The target is 50S ribosomal protein L13 from an unclassified member of Candidatus Micrarchaeota.

Target sequence: MIIDATDTVMGRLSTQVAKLLLKGQSVDVVNVEQTVLSGEPKKIVERYRKRRGMQNKGNPEHSAKWPRRPDYLFKRVVQGMLPKNRTGEIVLHNLTAHVGVPKELAEENAEKLKTKSASKLQCRQITLKELCQRLGWNP

Starting binder: FSEELRKMLEILDEMDEYPSSERAQELEGEFFQNFMDYNVLYERLEDVERRMREGYSEELERERRRILREMRRIRREVRRIFEEFKRVV

The predicted pose of the binder on its target:
């Protein structure tokens, strides 16, 4: 299943992706960098910086570093919505997130999930792309 | 899978079903970020408890108590956020 992340809110998108994975679906998310987080951009950036600083520095094999890349960061968010056991680990491998649309998927029909649209947001907001760039990601 | 994490996920799903005002959208975003912070603390707690089973130390016990206090604070905060969300939708 291929899902287009344009016009989505990340919290909503990641919840729906987690449900699909738990049903046994393989999921590709394209344009993942275009998903949006609602809230004050500066506060969101500082929150994600704090999360990166809280990771287990003495043993990186036991905890994943919070990524600066949009594709890996989205996958980390979905991981947080899955059971913290072997089942959750296994289904997470069926998720692939993509910056833009890879050539292999360019001719495929991507689906739009039925969830709240980012274009209807009235509050302060930041794209995942902008968040990751502020965290140090260089596209 | 923590019962608290499951309850927070159910609330996220429920929020998606409501028509949203600007304030409701802000509250939903803040709820999501608190949920992610709780996830980080939950993972830290499991690691600390595992290490304590391998060898007790006062440092690990203090860290465990610190994590539990912050997790309690987040549970109270997400409850307040959802109560306000329900009032504005």
């Amino acid at each position: 299943m291929i899902i287009d992340a344009t016009d989505t809110v990340m919290g909503r998108l990641s919840t729906q992706v987690a449900k699909l994975l738990l049903k046994g679906q393989s999921v590709d998310v394209v344009n993942v960098e275009q998903t949006v987080l609602s809230g004050e951009p500066k506060k969101i950036v500082e929150r994600y910086r704090k999360r990166r600083g809280m990771q287990n520095k003495g043993n990186p094999e036991h905890s994943a570093k919070w990524p600066r890349r949009p594709d890996y960061l989205f996958k980390r968010v979905v991981q947080g919505m899955l059971p913290k056991n072997r089942t959750g680990e296994i289904v997470l491998h069926n998720l692939t997130a993509h910056v833009g649309v890879p050539k292999e998927l360019a001719e495929e029909n991507a689906e739009k999930l039925k969830t709240k649209s980012a274009s209807k947001l009235q509050c302060r907001q930041i794209t995942l792309k902008e968040l990751c760039q502020r965290l140090g990601w260089n596209p | 899978f923590s019962e608290e994490l499951r309850k927070m996920l159910e609330i996220l799903d429920e929020m998606d079903e409501y028509p949203s005002s600007e304030r409701a959208q802000e509250l939903e975003g803040e709820f999501f970020q608190n949920f992610m912070d709780y996830n980080v603390l939950y993972e830290r707690l499991e690691d600390v408890e595992r290490r304590m089973r391998e060898g007790y130390s006062e440092e690990l016990e203090r860290e465990r108590r610190r994590i539990l206090r912050e997790m309690r604070r987040i549970r109270r905060e997400v409850r307040r956020i959802f109560e306000e969300f329900k009032r504005v939708v």

None of these binders has been made or tested; the structures and binding effects are all predictions.

With E22→V/Q33→D/N34→Q, the modelled complex seems more loosely bound than the starting design, which remains the current lead. In the binder's second helix, D33 gains a salt bridge to target R47 but gives up glutamine's packing on target Y48 and side-chain hydrogen bond to target R51. Q34 also loses its hydrogen bond to that R47. Aspartate may be too short here, though the changes cannot be separated.

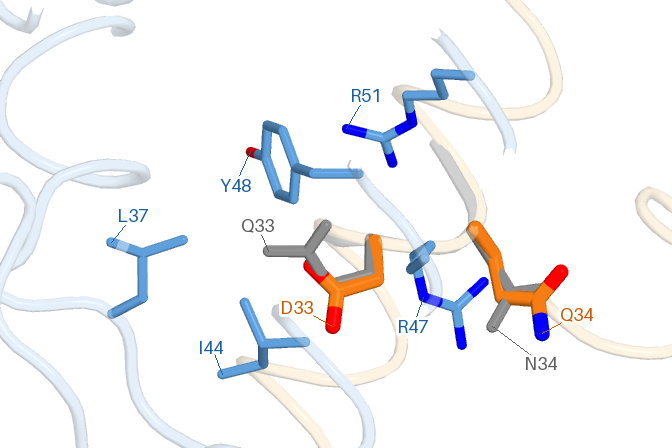
Q33→D and N34→Q near target R47, Y48 and R51, with old side chains gray, new ones orange and target residues blue. Here and below, any dashes link polar atoms that lie close in one sampled model; the text goes by what most predictions agree on, which may be fewer bonds.

The L9→M/D13→Q/F32→W mutant's predicted affinity sinks far below the current lead's. In the first helix, Q13 trades a salt bridge with target K19 for packing on target T15, while M9 keeps leucine's contact. W32 meets the same target residues as phenylalanine: M10, G11, V77 and M81. The contacts hardly explain so large a drop, but the bigger indole may fit poorly.

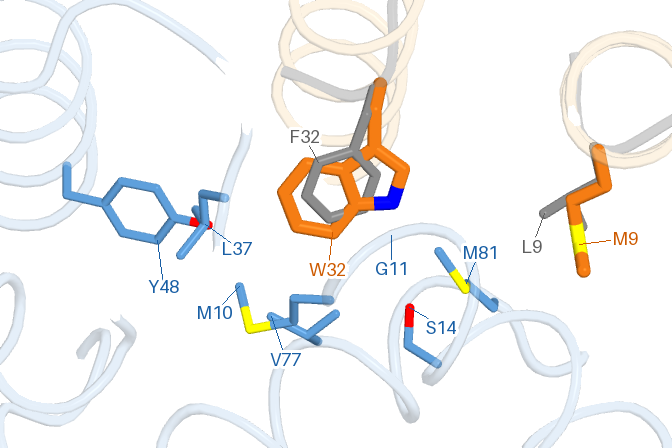
F32→W and L9→M with target M10, G11, V77 and M81.

D16→W/Q25→V/D37→Q makes the binder's predicted hold neither tighter nor looser, and is not kept. W16 adds packing on target T115. V25 still rests on target L121 and C123 but cannot hydrogen-bond to the neighbouring backbone, and Q37 replaces salt bridges to target R47 and R51 with a hydrogen bond to the latter. Either these polar contacts are dispensable or the gains offset them.

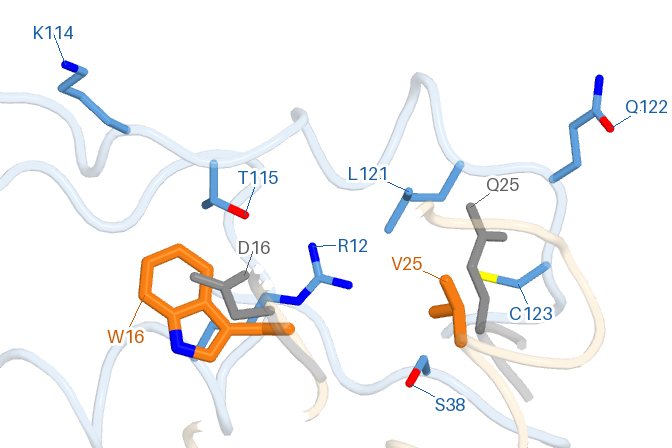
Q25→V and D16→W with target R12, T115, L121 and C123.

The computed effect of L12→A/N39→S/E43→S on binding is detrimental. A12 and S39 preserve their predecessors' contacts, but S43, short and neutral, forfeits the salt bridges to target R76 and K84. Binder M36 also slips off target W66. Losing the glutamate is a plausible cause, although it is not tested alone.

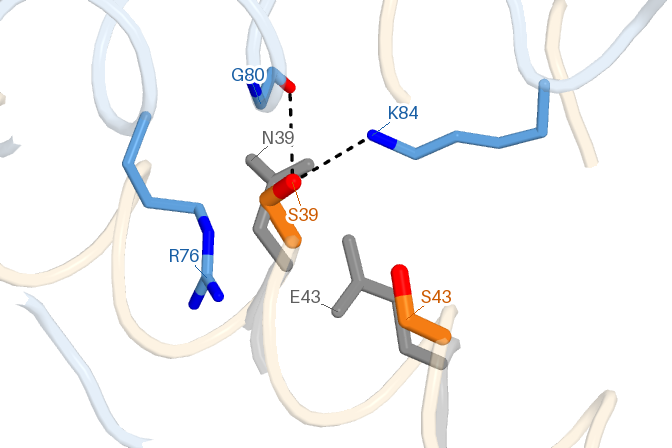
N39→S and E43→S beside target R76, G80 and K84.

M36→F/L41→I/E43→M is predicted to bind more loosely than the current lead. F36 extends methionine's packing on target W66 and V77 to G80 and M81, and I41, like the leucine, only grazes target M54. M43 loses both salt bridges, again suggesting that this basic patch prefers glutamate, though the ring at 36 could also crowd the site.

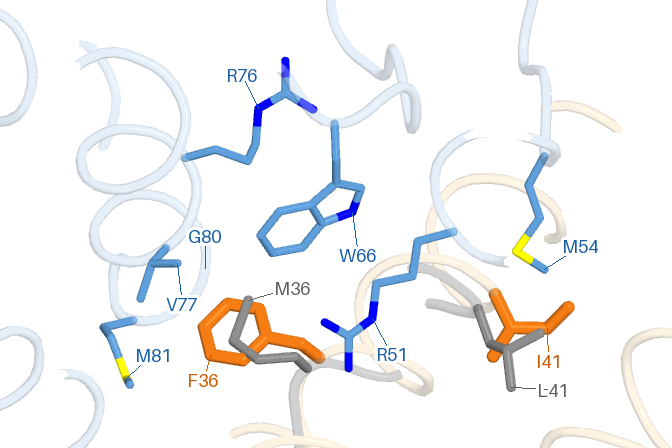
M36→F and L41→I with target M54, W66, V77, G80 and M81.

It would seem from the model that D16→Q/Q25→E/R44→M leaves affinity higher, and this mutant becomes the current lead. Q16 stays against target R12 and adds hydrogen bonds to target T15 and K116. E25 shifts its hydrogen bonds from the backbone of target K120 and Q122 to that of Q122 and C123. Where arginine only brushed target M54, M44 packs against it, joined by binder L41. That small hydrophobic cluster could account for some of the gain.

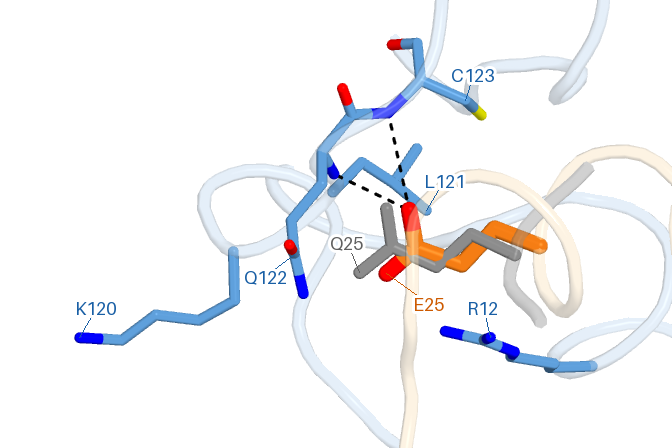
Q25→E beside target K120, L121, Q122 and C123.

With E25→Y/Y42→S/M44→Y, the predicted complex seems more loosely bound. Y25 turns toward target R12, abandoning the backbone of target Q122 and C123. S42 no longer reaches target K84, and Y44 loses close packing on target M54. Any of these could contribute.

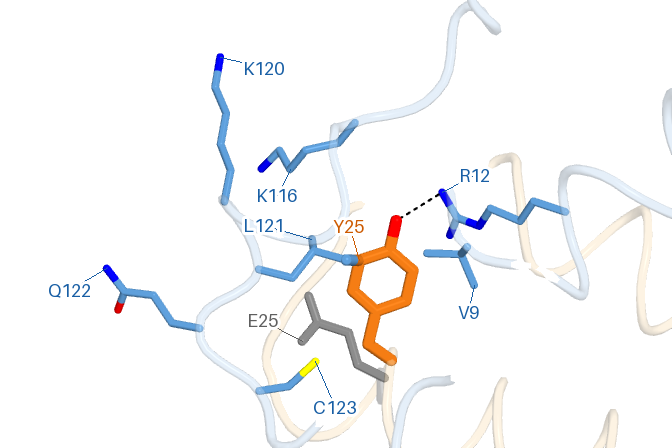
E25→Y with target R12, L121, Q122 and C123.

The F1→A/L9→V/E25→Q mutant's computed affinity stays level with the current lead, which is retained. A1 lets go of target M81, L82 and P83, while V9 still touches that M81. Q25 hydrogen-bonds to the target backbone at K120, Q122 and C123. Neither the terminal ring nor a charge at 25 appears essential.

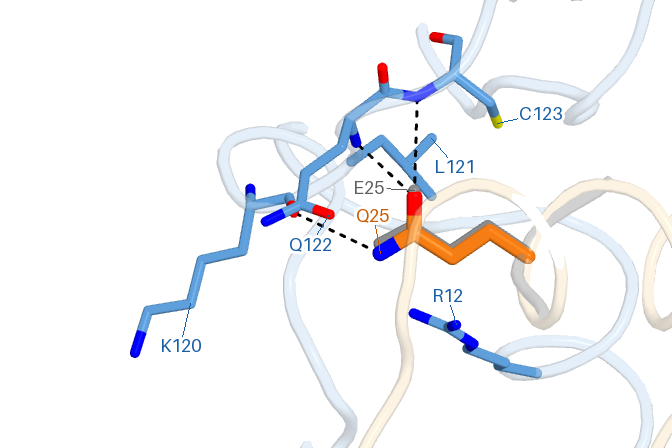
E25→Q against target K120, Q122 and C123.

N34→V/F35→G/M36→Q loosens the binder's predicted hold. Position 34 makes little contact either way, but G35 removes the ring lying on target G80 and M81, and polar Q36 keeps target V77 while losing W66. The likely cost is lost hydrophobic cover, and glycine may also destabilize the helix.

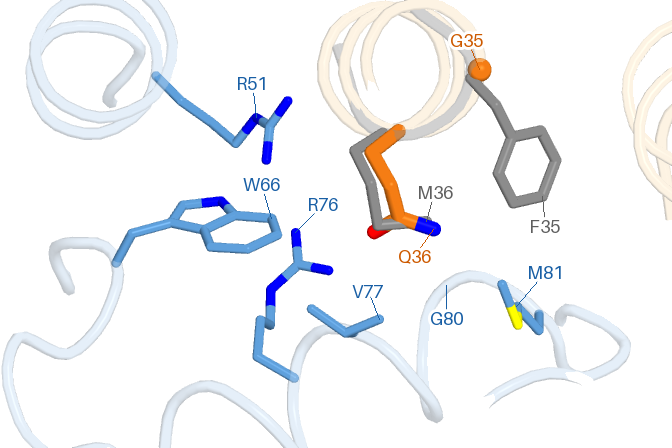
M36→Q and F35→G facing target W66, V77, G80 and M81.

The modelled effect of Q16→D/E22→K/Q33→E is neutral, so the current lead stands. D16 exchanges the hydrogen bond to target T15 for a salt bridge to target R12, and K22 packs on target Q122 and C123 despite the reversed charge. E33 keeps glutamine's packing while adding a salt bridge to target R51 and a hydrogen bond to target Y48. The extra polar contacts bring no net gain here.

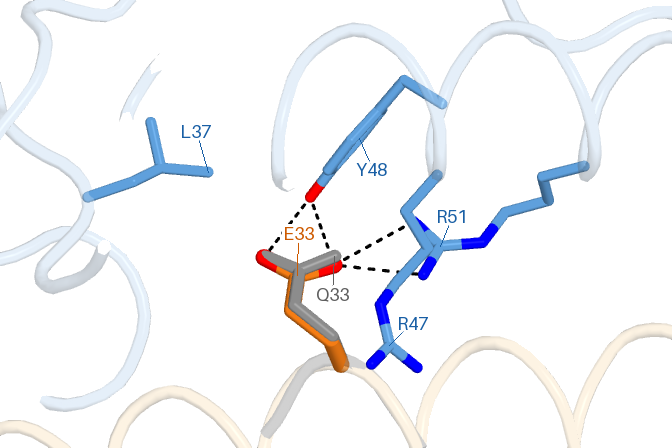
Q33→E among target R47, Y48 and R51.

S21→V/E25→F/V40→E is predicted to bind less tightly than the current lead. Loop position 21 contributes little before or after. F25 packs on target V9 and R12 but, like tyrosine, loses the bonds to the Q122 and C123 backbone. E40 leaves target M54, hydrogen-bonds to target W66 and takes target R76 from binder E43, so its salt bridge may merely replace another.

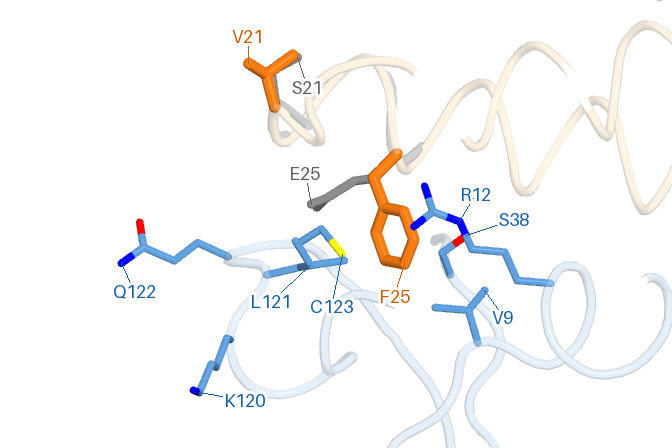
E25→F and S21→V with target V9, R12, L121 and C123.

E22→Q/Q33→E/D37→S appears to leave predicted affinity where it was, and is not carried forward. Q22 packs as glutamate did. S37 gives up the salt bridges to target R47 and R51, keeping a hydrogen bond to the latter, while E33 pairs with that same arginine. One acid may be standing in for the other.

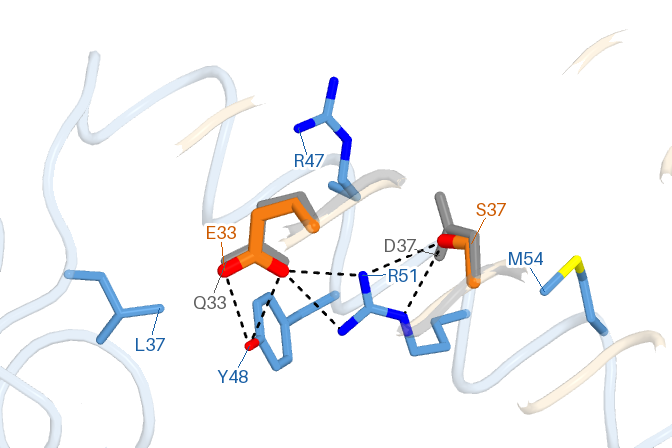
Q33→E and D37→S near target R47, Y48 and R51.

With D13→N/D37→N/V48→S, the modelled complex seems just as tightly bound, and the current lead is unchanged. The asparagines replace salt bridges with hydrogen bonds, N13 to target K19 and N37 to target R51, while S48 only skims target N56. With no new acid to compensate, this suggests that neither aspartate's charge is critical.

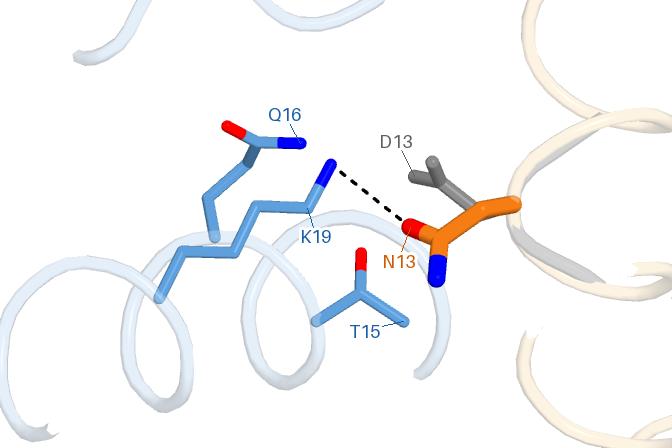
D13→N beside target T15 and K19.

The E25→F/Q33→Y/F35→H mutant's predicted affinity falls below the current lead's. F25 again loses the hydrogen bonds to the target backbone. Y33 spreads onto target L37 and I44, but binder D37 loses its pairing with target R47. H35 swaps packing on target G80 and M81 for a hydrogen bond to the G80 backbone. Every mutant with a ring at 25 has lost ground, though always alongside other changes.

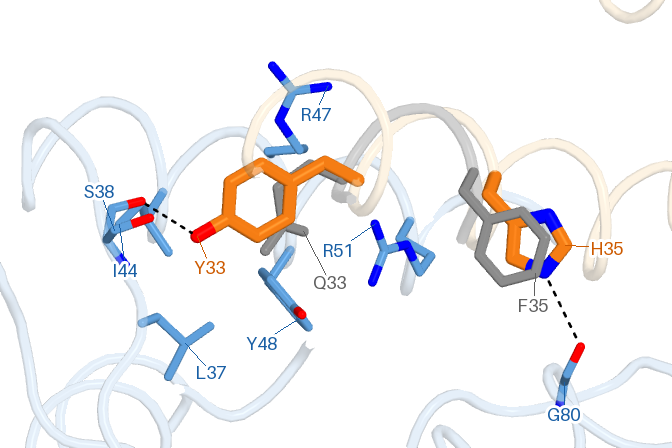
Q33→Y and F35→H with target L37, I44, Y48 and G80.

E28→P/F32→V/D47→M makes the computed hold much looser. P28 loses the salt bridge to target R12 and may distort the helix. V32 withdraws from target M10, V77 and M81, scarcely reaching G11, and M47's new packing on target N59 and H62 does not make up the difference. With both larger and smaller replacements appearing in steep drops, phenylalanine seems the right size at 32.

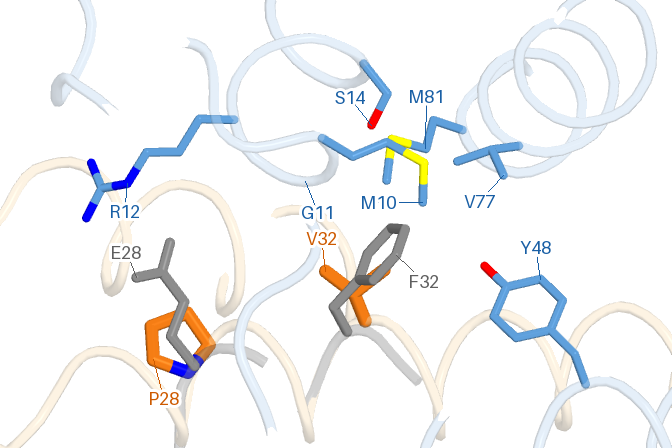
F32→V and E28→P with target M10, G11, R12, V77 and M81.

The predicted effect of S20→I/N39→Q/E43→D is strongly detrimental. I20 now packs on target K116. The longer Q39 trades hydrogen bonds with target G80 and K84 for one with R76, and binder F35 comes off that G80. D43 keeps the salt bridge to target R76 and adds one to K84, so an acid at 43 is no guarantee. The contacts do not explain the size of the loss, though side-chain length may matter here.

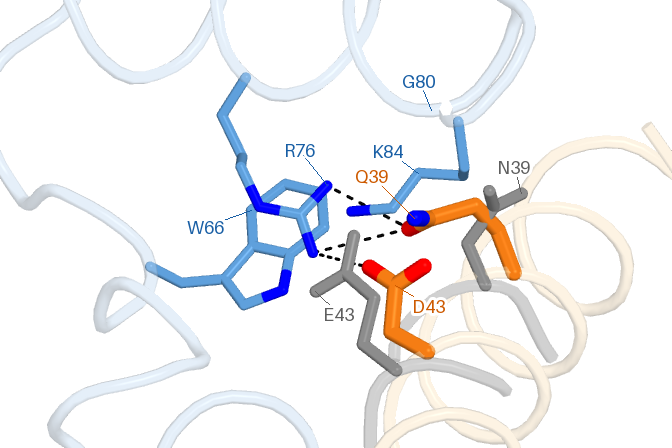
N39→Q and E43→D with target R76, G80 and K84.

L12→A/E26→Q/V40→R is predicted to bind more weakly than the current lead. A12 loses a glancing contact with target M81, and Q26 eases off target C123. R40 keeps valine's packing and hydrogen-bonds to the backbone of target M54 and A64, but brings positive charge close to target R76. Both charges have now appeared at 40 in mutants modelled as weaker, suggesting that a compact nonpolar residue suits it better.

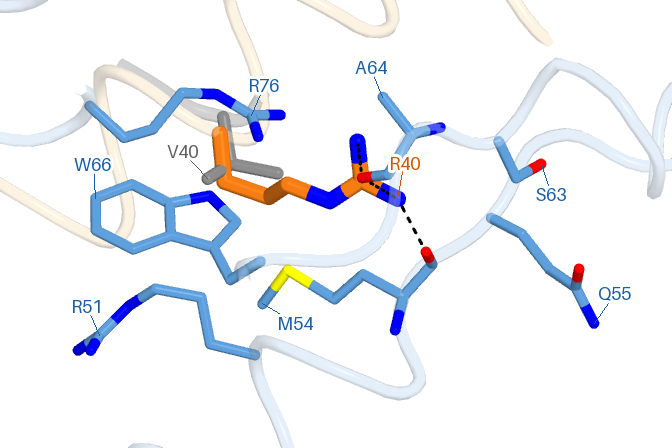
V40→R among target M54, A64, W66 and R76.

D13→I/Q33→E/R79→E seems to leave modelled affinity higher, and the mutant becomes the current lead. I13 replaces the salt bridge to target K19 with packing on K19 and T15, presumably against their nonpolar carbons. E33 again engages target Y48 and R51. Position 79, in the third helix, has no lasting target contact, though an acid might complement this basic target at a distance. Since E33 appeared earlier in neutral mutants, I13 is an attractive explanation, but nothing isolates it.

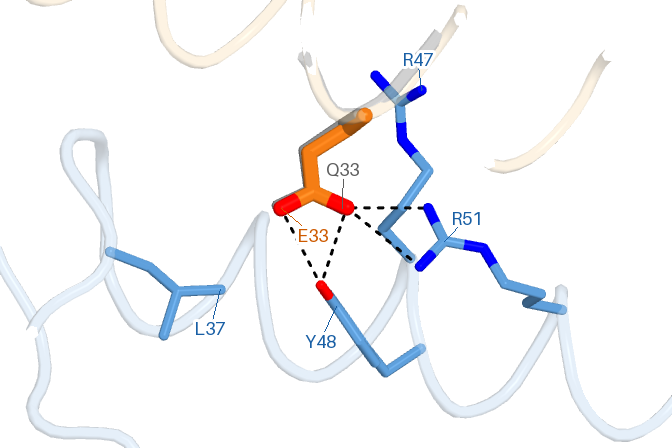
Q33→E with target R47, Y48 and R51.

This last mutant is the best of the run. It carries D16→Q/Q25→E/R44→M and D13→I/Q33→E/R79→E, has a confidently modelled interface, and is predicted to bind far better than the start.

Final binder: FSEELRKMLEILIEMQEYPSSERAEELEGEFFENFMDYNVLYEMLEDVERRMREGYSEELERERRRILREMRRIRREVERIFEEFKRVV

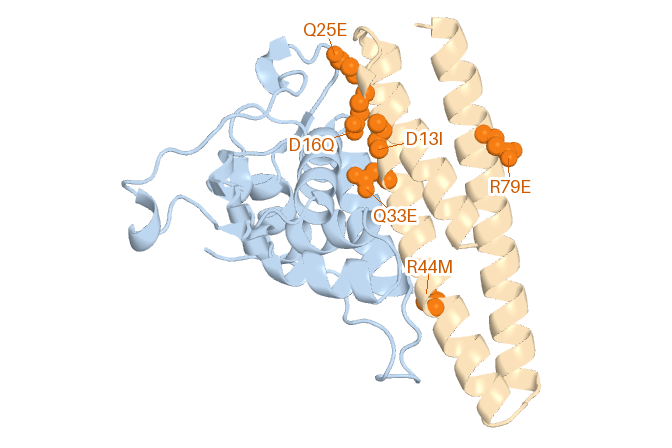
The whole final complex, with the target pale blue, the binder pale orange and side chains that differ from the start as orange spheres.

Bearing in mind that changes always came in groups, the predictions favor a second helix with a nonpolar centre: binder F32, F35 and M36 covering target M10, G11, W66, V77, G80 and M81, then V40, L41 and M44 around target M54. In the first helix they favor I13 against target T15 and K19, with Q16 alongside.

Around that centre, they favor acids facing the target's arginines: binder E28 for R12, E33 for R51 and E43 for R76. Binder position 25 does well with glutamate or glutamine bonding to the backbone of target Q122 and C123, and 39 with asparagine beside target G80 and K84. Positions 1, 22 and 37 appear forgiving. The predictions argue against resizing F32, making 35 or 36 polar, placing a ring at 25 or a charge at 40, replacing E43, and putting proline or glycine into the binding helix.